Interviewer: The target is a DUF982 domain-containing protein from Mesorhizobium sediminum: MRNAAFQRPVTVLVGLGFPRSIASVREVFAYLEDVPRLLRDEVYHATCDACRDALTERCSPQEAHDVFVAYARRRGVLLDEPLATTGLRSQGQLVRT

The starting design is a 91-residue minibinder: MTLEEAKELVRRHFEIVRRKHPGLDREFFERRLESLAAFLLEFIDSDEGFDDYVLYVIRAAERYSGVRLSPEDFEEIRREIWEERDRALRQ

In silico complex, binder last:
């Protein structure tokens, strides 16, 4: 069973607002396992399914990555910045305002 | 519970957790306070939901700091977070 690594990590907020870098489908599962039960809705389960498909090679790691990014954006926890602007760092750091 | 009351409660949760994880950044936390208070409000009204919130915030701090709490320390801060909720709801 492969790790299904991402080409670039996704940074998300967890807990009381802390950044966590997610670099593979297995790390997405670790994140999803910590999600409170109250928040495990249809989109959560669809994300789990996409990640499972990527681990069993029924879809690409990029497909699972894109589903997870959409999930994180919907939850308001995504911290990846558009890379269209110059000089901003994303991995392991939060954009300061 | 109002959003302002929830903000106060989340601040207390942050300080309780920070006692065991002193590397947690207060300024960074404060920038997220309003969204975290809204998050807390989704869990505050049921014992089962609130315990889910408590376990989530403690485990997230452990993963962020790289420090796993002893069972004794874990239960200590879990109890303290619960006590703050009960106090807040009595008002």
């Amino acid at each position: 069973m492969r790790n299904a690594a991402f080409q670039r990590p996704v940074t998300v907020l967890v807990g009381l607002g802390f950044p966590r870098s997610i670099a593979s489908v297995r790390e997405v599962f670790a994140y999803l396992e910590d999600v409170p039960r109250l928040l495990r809705d249809e989109v959560y389960h669809a994300t789990c399914d996409a990640c499972r498909d990527a681990l069993t090679e029924r879809c690409s790691p990029q497909e699972a990555h894109d589903v997870f990014v959409a999930y994180a954006r919907r939850r308001g926890v995504l911290l990846d910045e558009p890379l269209a602007t110059t000089g901003l760092r994303s991995q392991g750091q939060l954009v300061r305002t | 519970m109002t959003l302002e009351e929830a903000k106060e409660l989340v601040r207390r949760h942050f300080e309780i957790v920070r006692r065991k994880h002193p590397g947690l950044d207060r300024e960074f936390f404060e920038r997220r306070l309003e969204s975290l208070a809204a998050f807390l409000l989704e869990f505050i009204d049921s014992d089962e939901g609130f315990d889910d919130y408590v376990l989530y915030v403690i485990r997230a701090a452990e993963r962020y700091s790289g420090v796993r709490l002893s069972p004794e320390d874990f239960e200590e801060i879990r109890r303290e977070i619960w006590e703050e909720r009960d106090r807040a709801l009595r008002q």

How does it sit?

Designer: Binder F14, F29, L36 and V57 gather around target L16, while binder L24, F28 and Y64 cover the neighbouring strand. Binder F39, F43, D52 and Y56 meet the target stretch from P36 to L39. All structures and binding outcomes here are computed, not measured. Each design is compared with the best so far, called the reference.

Interviewer: Sort D52->E by predicted binding: stronger, weaker or no change.

Designer: Stronger, and it becomes the reference. In helix 3, D52 rests against target P36. Glutamate instead lies along target R37 and hydrogen-bonds to the backbone of R37 and L38. Its extra carbon probably supplies the reach.

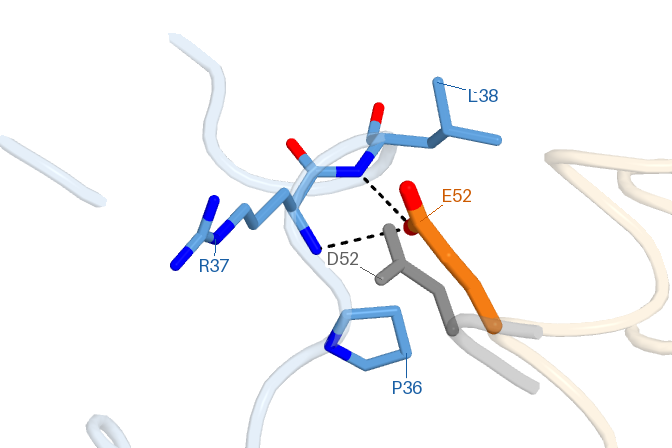
D52->E beside target P36, R37 and L38, with the old side chain gray, the new orange and the target's residues blue. Each close-up shows one of several predicted models, with close polar atoms joined by dashes; the text counts only contacts that most of the models share.

Interviewer: Is predicted binding better after S35->N/E52->L/Y56->R, or not?

Designer: It's far worse, with no reliable pose. S35, in helix 2, only grazes target G76, but helix 3's E52 and Y56 both hydrogen-bond to the target backbone. Disrupting those bonds is a plausible cause, though this design cannot separate the edits.

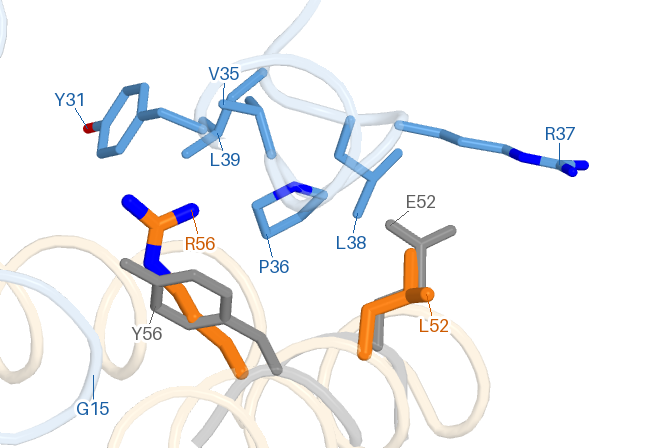
Y56->R and E52->L laid onto the earlier pose, near target G15, P36, R37 and L38.

Interviewer: Does Y56->Q gain or lose predicted affinity?

Designer: It loses affinity. The tyrosine lies against target V14, G15, D34 and P36 and hydrogen-bonds to the G15 backbone. Glutamine only brushes G15 and D34, and binder F43 loses target P36 and L38. A flexible amide seems a poor substitute for the broad ring.

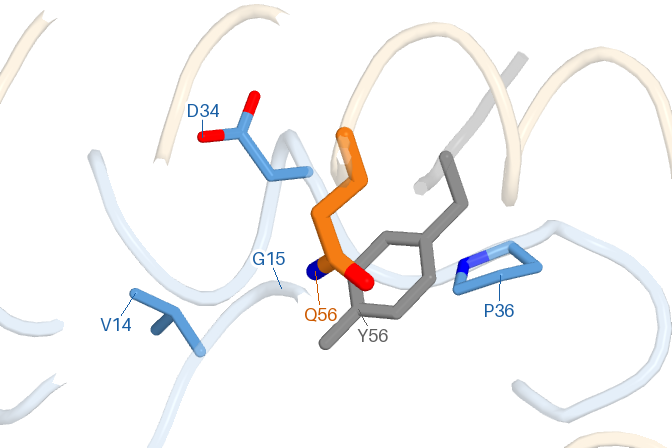
Y56->Q with target V14, G15, D34 and P36.

Interviewer: Quick question: does Y56->R improve modelled binding?

Designer: No, it's far worse. Arginine hydrogen-bonds to the backbone of target E33 and D34, but gives up the tyrosine's hold on V14, G15 and P36. It also brings positive charge near target R40, which may add repulsion.

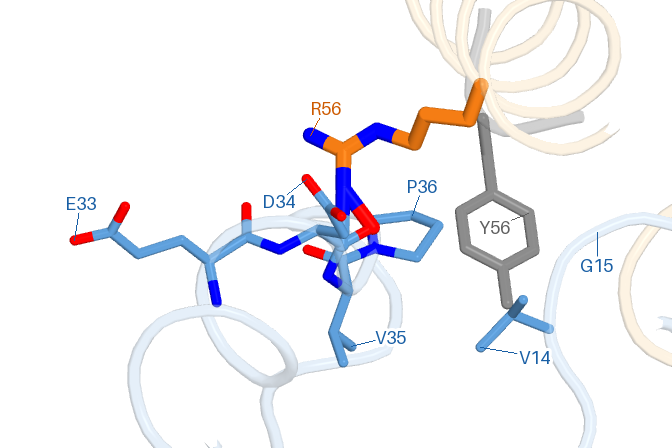
Y56->R with target V14, G15, E33, D34 and P36.

Interviewer: Does V10->I/L24->V/R32->F retain less predicted affinity than the reference?

Designer: No, about the same, so the reference stays. In helix 1, I10 settles against target L16, and in the loop, V24 adds target G17. In helix 2, F32 keeps target L13 and spreads across G76 to L79. However, binder A60 loses target F18, and binder Y64 loses target P19. Gains and losses may cancel.

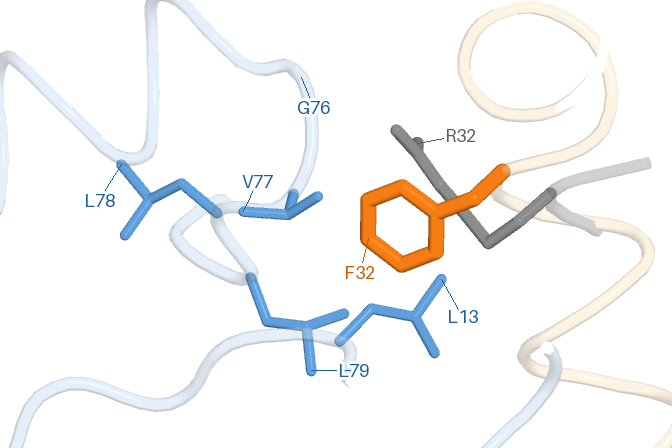
R32->F with target L13 and G76 to L79.

Interviewer: My colleague expects F28->M/F29->M/E52->M to bind more poorly. Do the predictions agree?

Designer: Yes, far more poorly, and no trustworthy pose emerges. The edits remove helix 2's rings from target P19 and L16, along with the carboxylate that bonds to the backbone of target R37 and L38. Any of these losses could contribute.

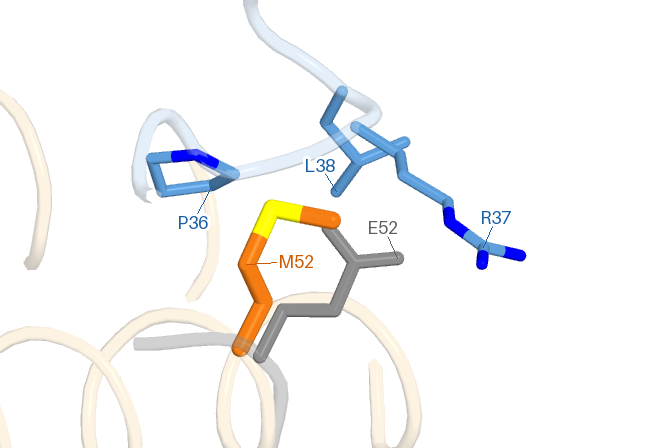
E52->M laid onto the earlier pose, near target P36, R37 and L38.

Interviewer: Is Y56->A a predicted stronger binder, a weaker one, or no change?

Designer: Far weaker, with no dependable placement. A methyl group can neither span target V14 to P36 nor hydrogen-bond to G15. Since glutamine and arginine also fall short, tyrosine's combination of ring and hydroxyl appears important.

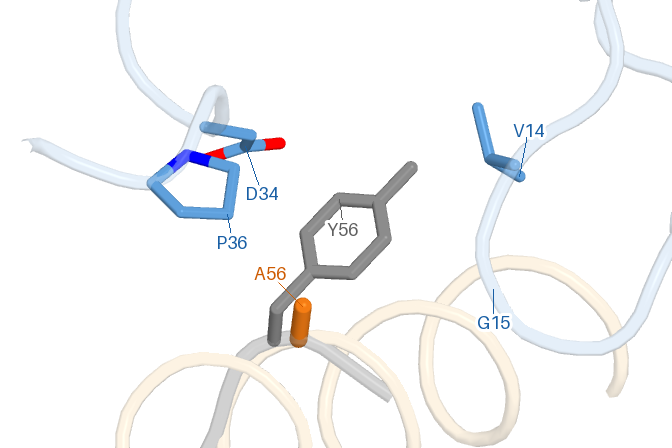
Y56->A with target V14, G15, D34 and P36.

Interviewer: Is computed binding better after F39->D, or not?

Designer: Better, yes, and the edit is carried forward. In helix 2, F39 leans on target L39. Aspartate keeps that contact and adds a salt bridge to target R75. Elsewhere, binder V17 and L24 meet target L16 as binder F14 leaves it, and binder E52 loses its bond to target L38. The charge pair is the likeliest benefit.

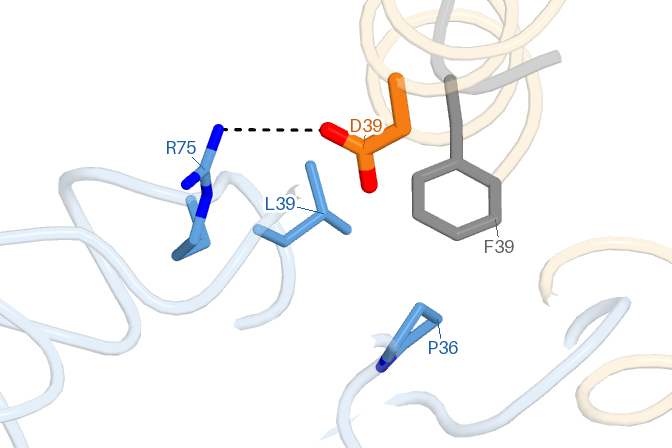
F39->D with target P36, L39 and R75.

Interviewer: Explain whether H13->F/F28->Y/A61->L gains or loses modelled affinity.

Designer: It loses a great deal. Binder position 13 still skims target L16, and 61 still meets target F18. In helix 2, Y28 keeps target P19 and L79 but loses L13 and G17. The larger side chains may fit awkwardly, but these modest shifts don't explain so large a drop.

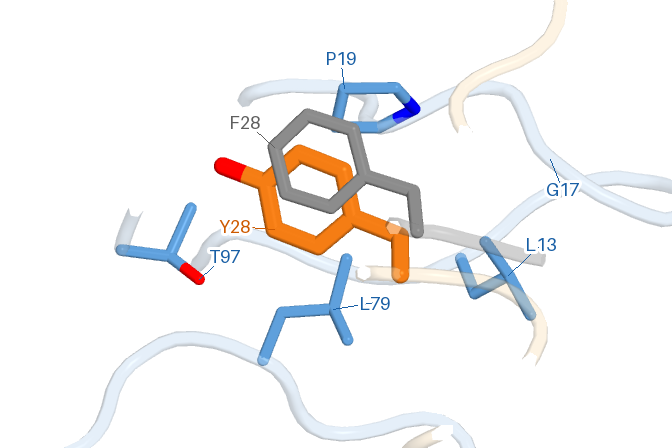
F28->Y with target L13, G17, P19 and L79.

Interviewer: Briefly, does E52->M/Y64->M/S65->D raise predicted binding?

Designer: No, it falls sharply, leaving the pose uncertain. All three sit in helix 3. In the reference, E52 bonds to the backbone of target R37, Y64 covers target V14 and F18 and hydrogen-bonds to R20, and S65 grazes target F18. Methionines are unlikely to replace those bonds, though no single edit can be blamed.

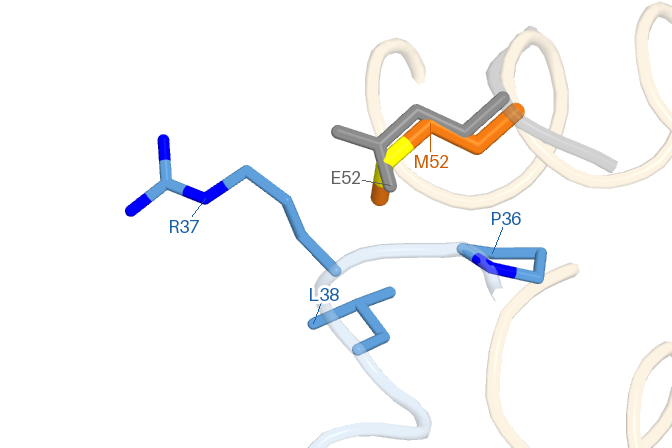
E52->M overlaid on the earlier pose, with target P36, R37 and L38.

Interviewer: Does F29->R retain less computed affinity than the reference?

Designer: Yes, less. In helix 2, F29 presses against target L16, whereas arginine merely brushes target G17. Binder L24 also loses target L16, although binder F14 regains it. A charged side chain probably suits this hydrophobic cluster poorly.

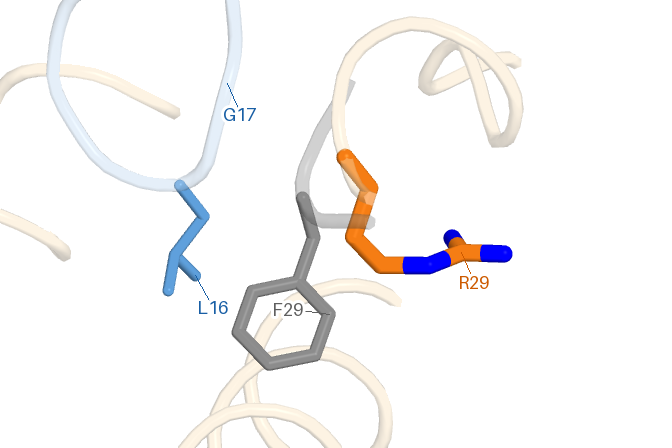
F29->R with target L16 and G17.

Interviewer: My colleague thinks S35->A weakens binding. Is that the prediction?

Designer: No, binding is comparable, and the reference stands. In helix 2, S35 now hydrogen-bonds to the backbone of target G76. Alanine keeps the contact without the bond, suggesting that this bond contributes little.

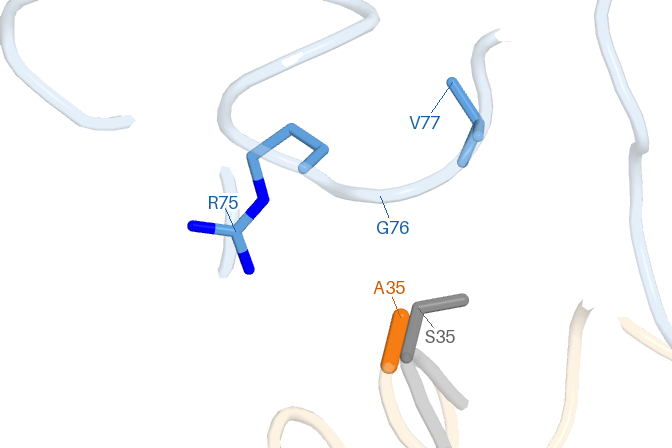
S35->A with target R75, G76 and V77.

Interviewer: Where does E52->L fall in predicted binding: stronger, weaker or unchanged?

Designer: Far weaker, with no credible pose. Leucine offers hydrophobic bulk, but cannot make glutamate's hydrogen bond to the backbone of target R37 or complement that residue's charge. This single edit suggests that losing E52 also hurts the earlier combinations.

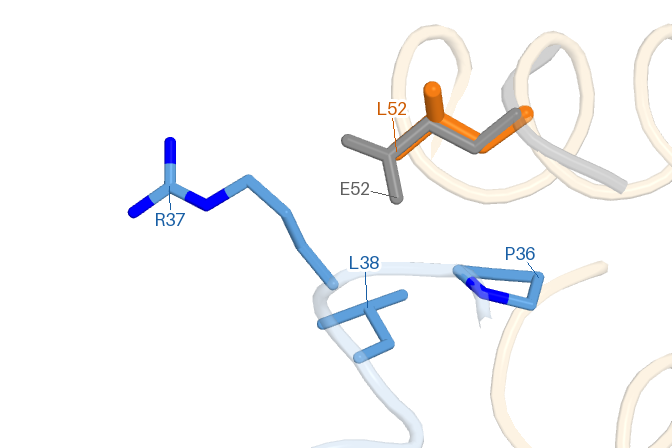
E52->L laid onto the earlier pose, near target P36, R37 and L38.

Interviewer: Is modelled binding better after R31->K, or not?

Designer: Not better; about unchanged, so R31 stays. From helix 2, arginine rests on target L79, while lysine hardly reaches target L13 and L79. That contact looks dispensable, at least with the charge preserved.

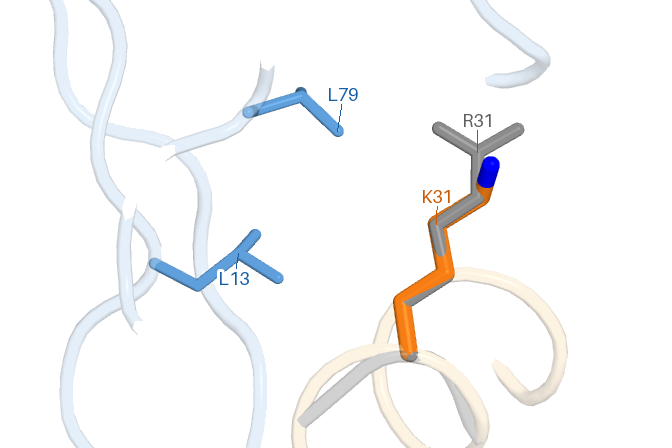
R31->K near target L13 and L79, with the old binder laid onto the new pose.

Interviewer: Does F43->I/A60->S/R63->K gain or lose predicted affinity?

Designer: It gains, and becomes the reference. In helix 2, I43 keeps target L38 and L39 but releases P36, while binder E42 gains target L39. In helix 3, S60 touches target V14 more lightly than alanine does. K63 keeps the salt bridge to target D34 without arginine's closeness to target R20. Reduced repulsion may help, but no edit is isolated.

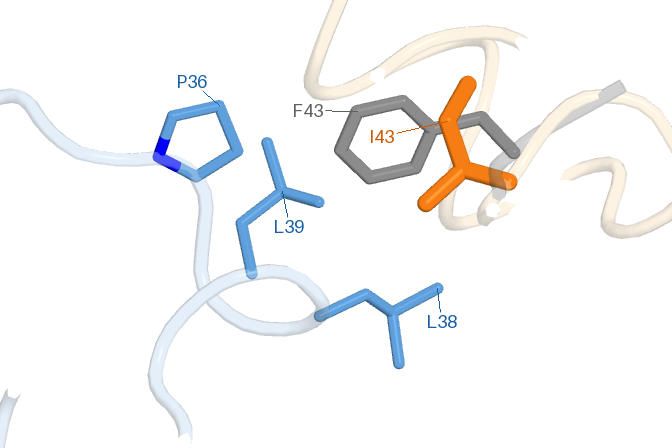
F43->I with target P36, L38 and L39.

Interviewer: Quick question: does V57->I improve computed binding?

Designer: No, it stays about the same, and V57 remains. Both side chains reach from helix 3 to target L16, so the extra carbon seems tolerated without adding anything.

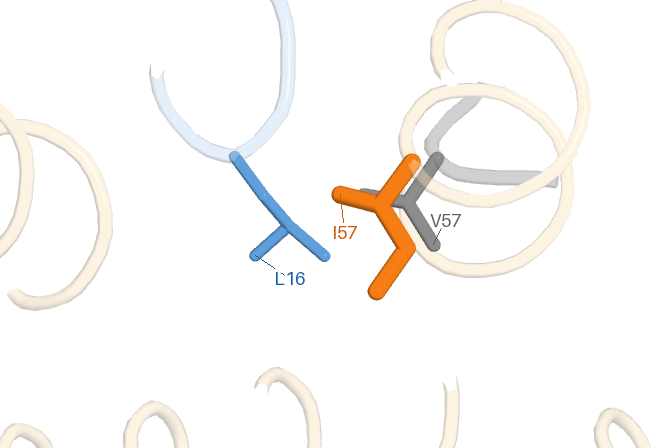
V57->I with target L16.

Interviewer: Does G23->S retain less predicted affinity?

Designer: No, about the same, and it isn't adopted. This loop glycine has no lasting target contact, and serine only skims target F18, probably too lightly to matter.

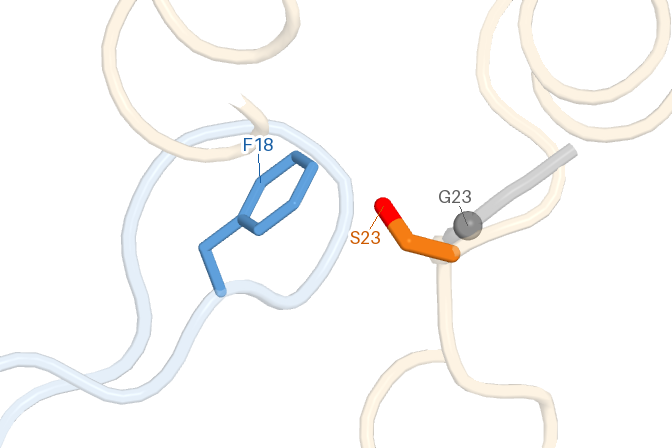
G23->S with target F18.

Interviewer: My colleague expects poorer binding from F28->E/Y56->N/Y64->E. What's your view?

Designer: It is predicted to be far poorer. F28 covers target L13, G17, P19, L79 and L83, whereas E28 just grazes L13 and L79. N56 loses tyrosine's packing and its bond to target G15. E64 forms a salt bridge with target R20 but loses V14. That bridge apparently cannot repay the loss of the aromatic rings.

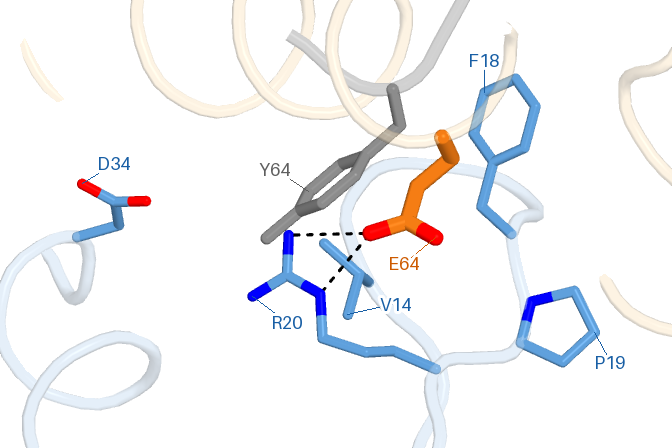
Y64->E with target V14, F18 and R20.

Interviewer: Which design is best overall?

Designer: The one carrying F39->D/F43->I/D52->E/A60->S/R63->K, with a confidently modelled interface and far better predicted binding than the start: MTLEEAKELVRRHFEIVRRKHPGLDREFFERRLESLAADLLEIIDSDEGFDEYVLYVIRSAEKYSGVRLSPEDFEEIRREIWEERDRALRQ

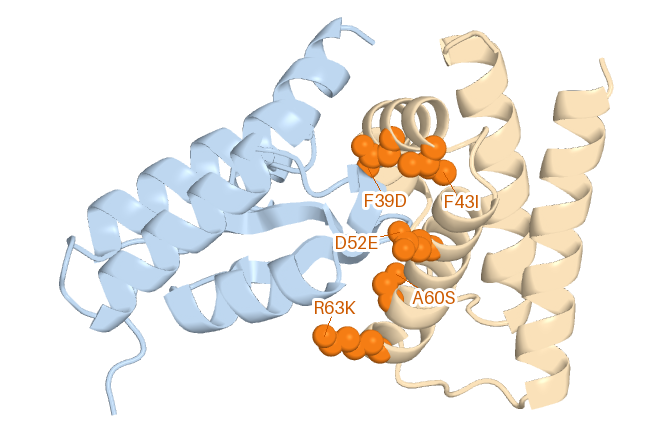
The final complex, with the target pale blue, the binder pale orange and side chains that differ from the start as orange spheres.

Interviewer: What does this target want from a binder?

Designer: The predictions favor a hydrophobic cluster around target L16, including binder F29, with valine or isoleucine at 57. They favor tyrosine at 56, lying between target V14 and P36 and bonding to G15, and glutamate at 52, long enough to reach the backbone of target R37. Binder F28 and Y64 cover the target's strands, though their value is inferred only from combined edits.

Around that centre, they favor complementary charges: binder D39 and E42 facing target R75, binder E48 and E52 facing target R37, and binder K63 facing target D34. Binder positions 23, 31 and 35 tolerate small edits. The predictions argue against arginine at 29, leucine at 52, and glutamine, arginine or alanine at 56.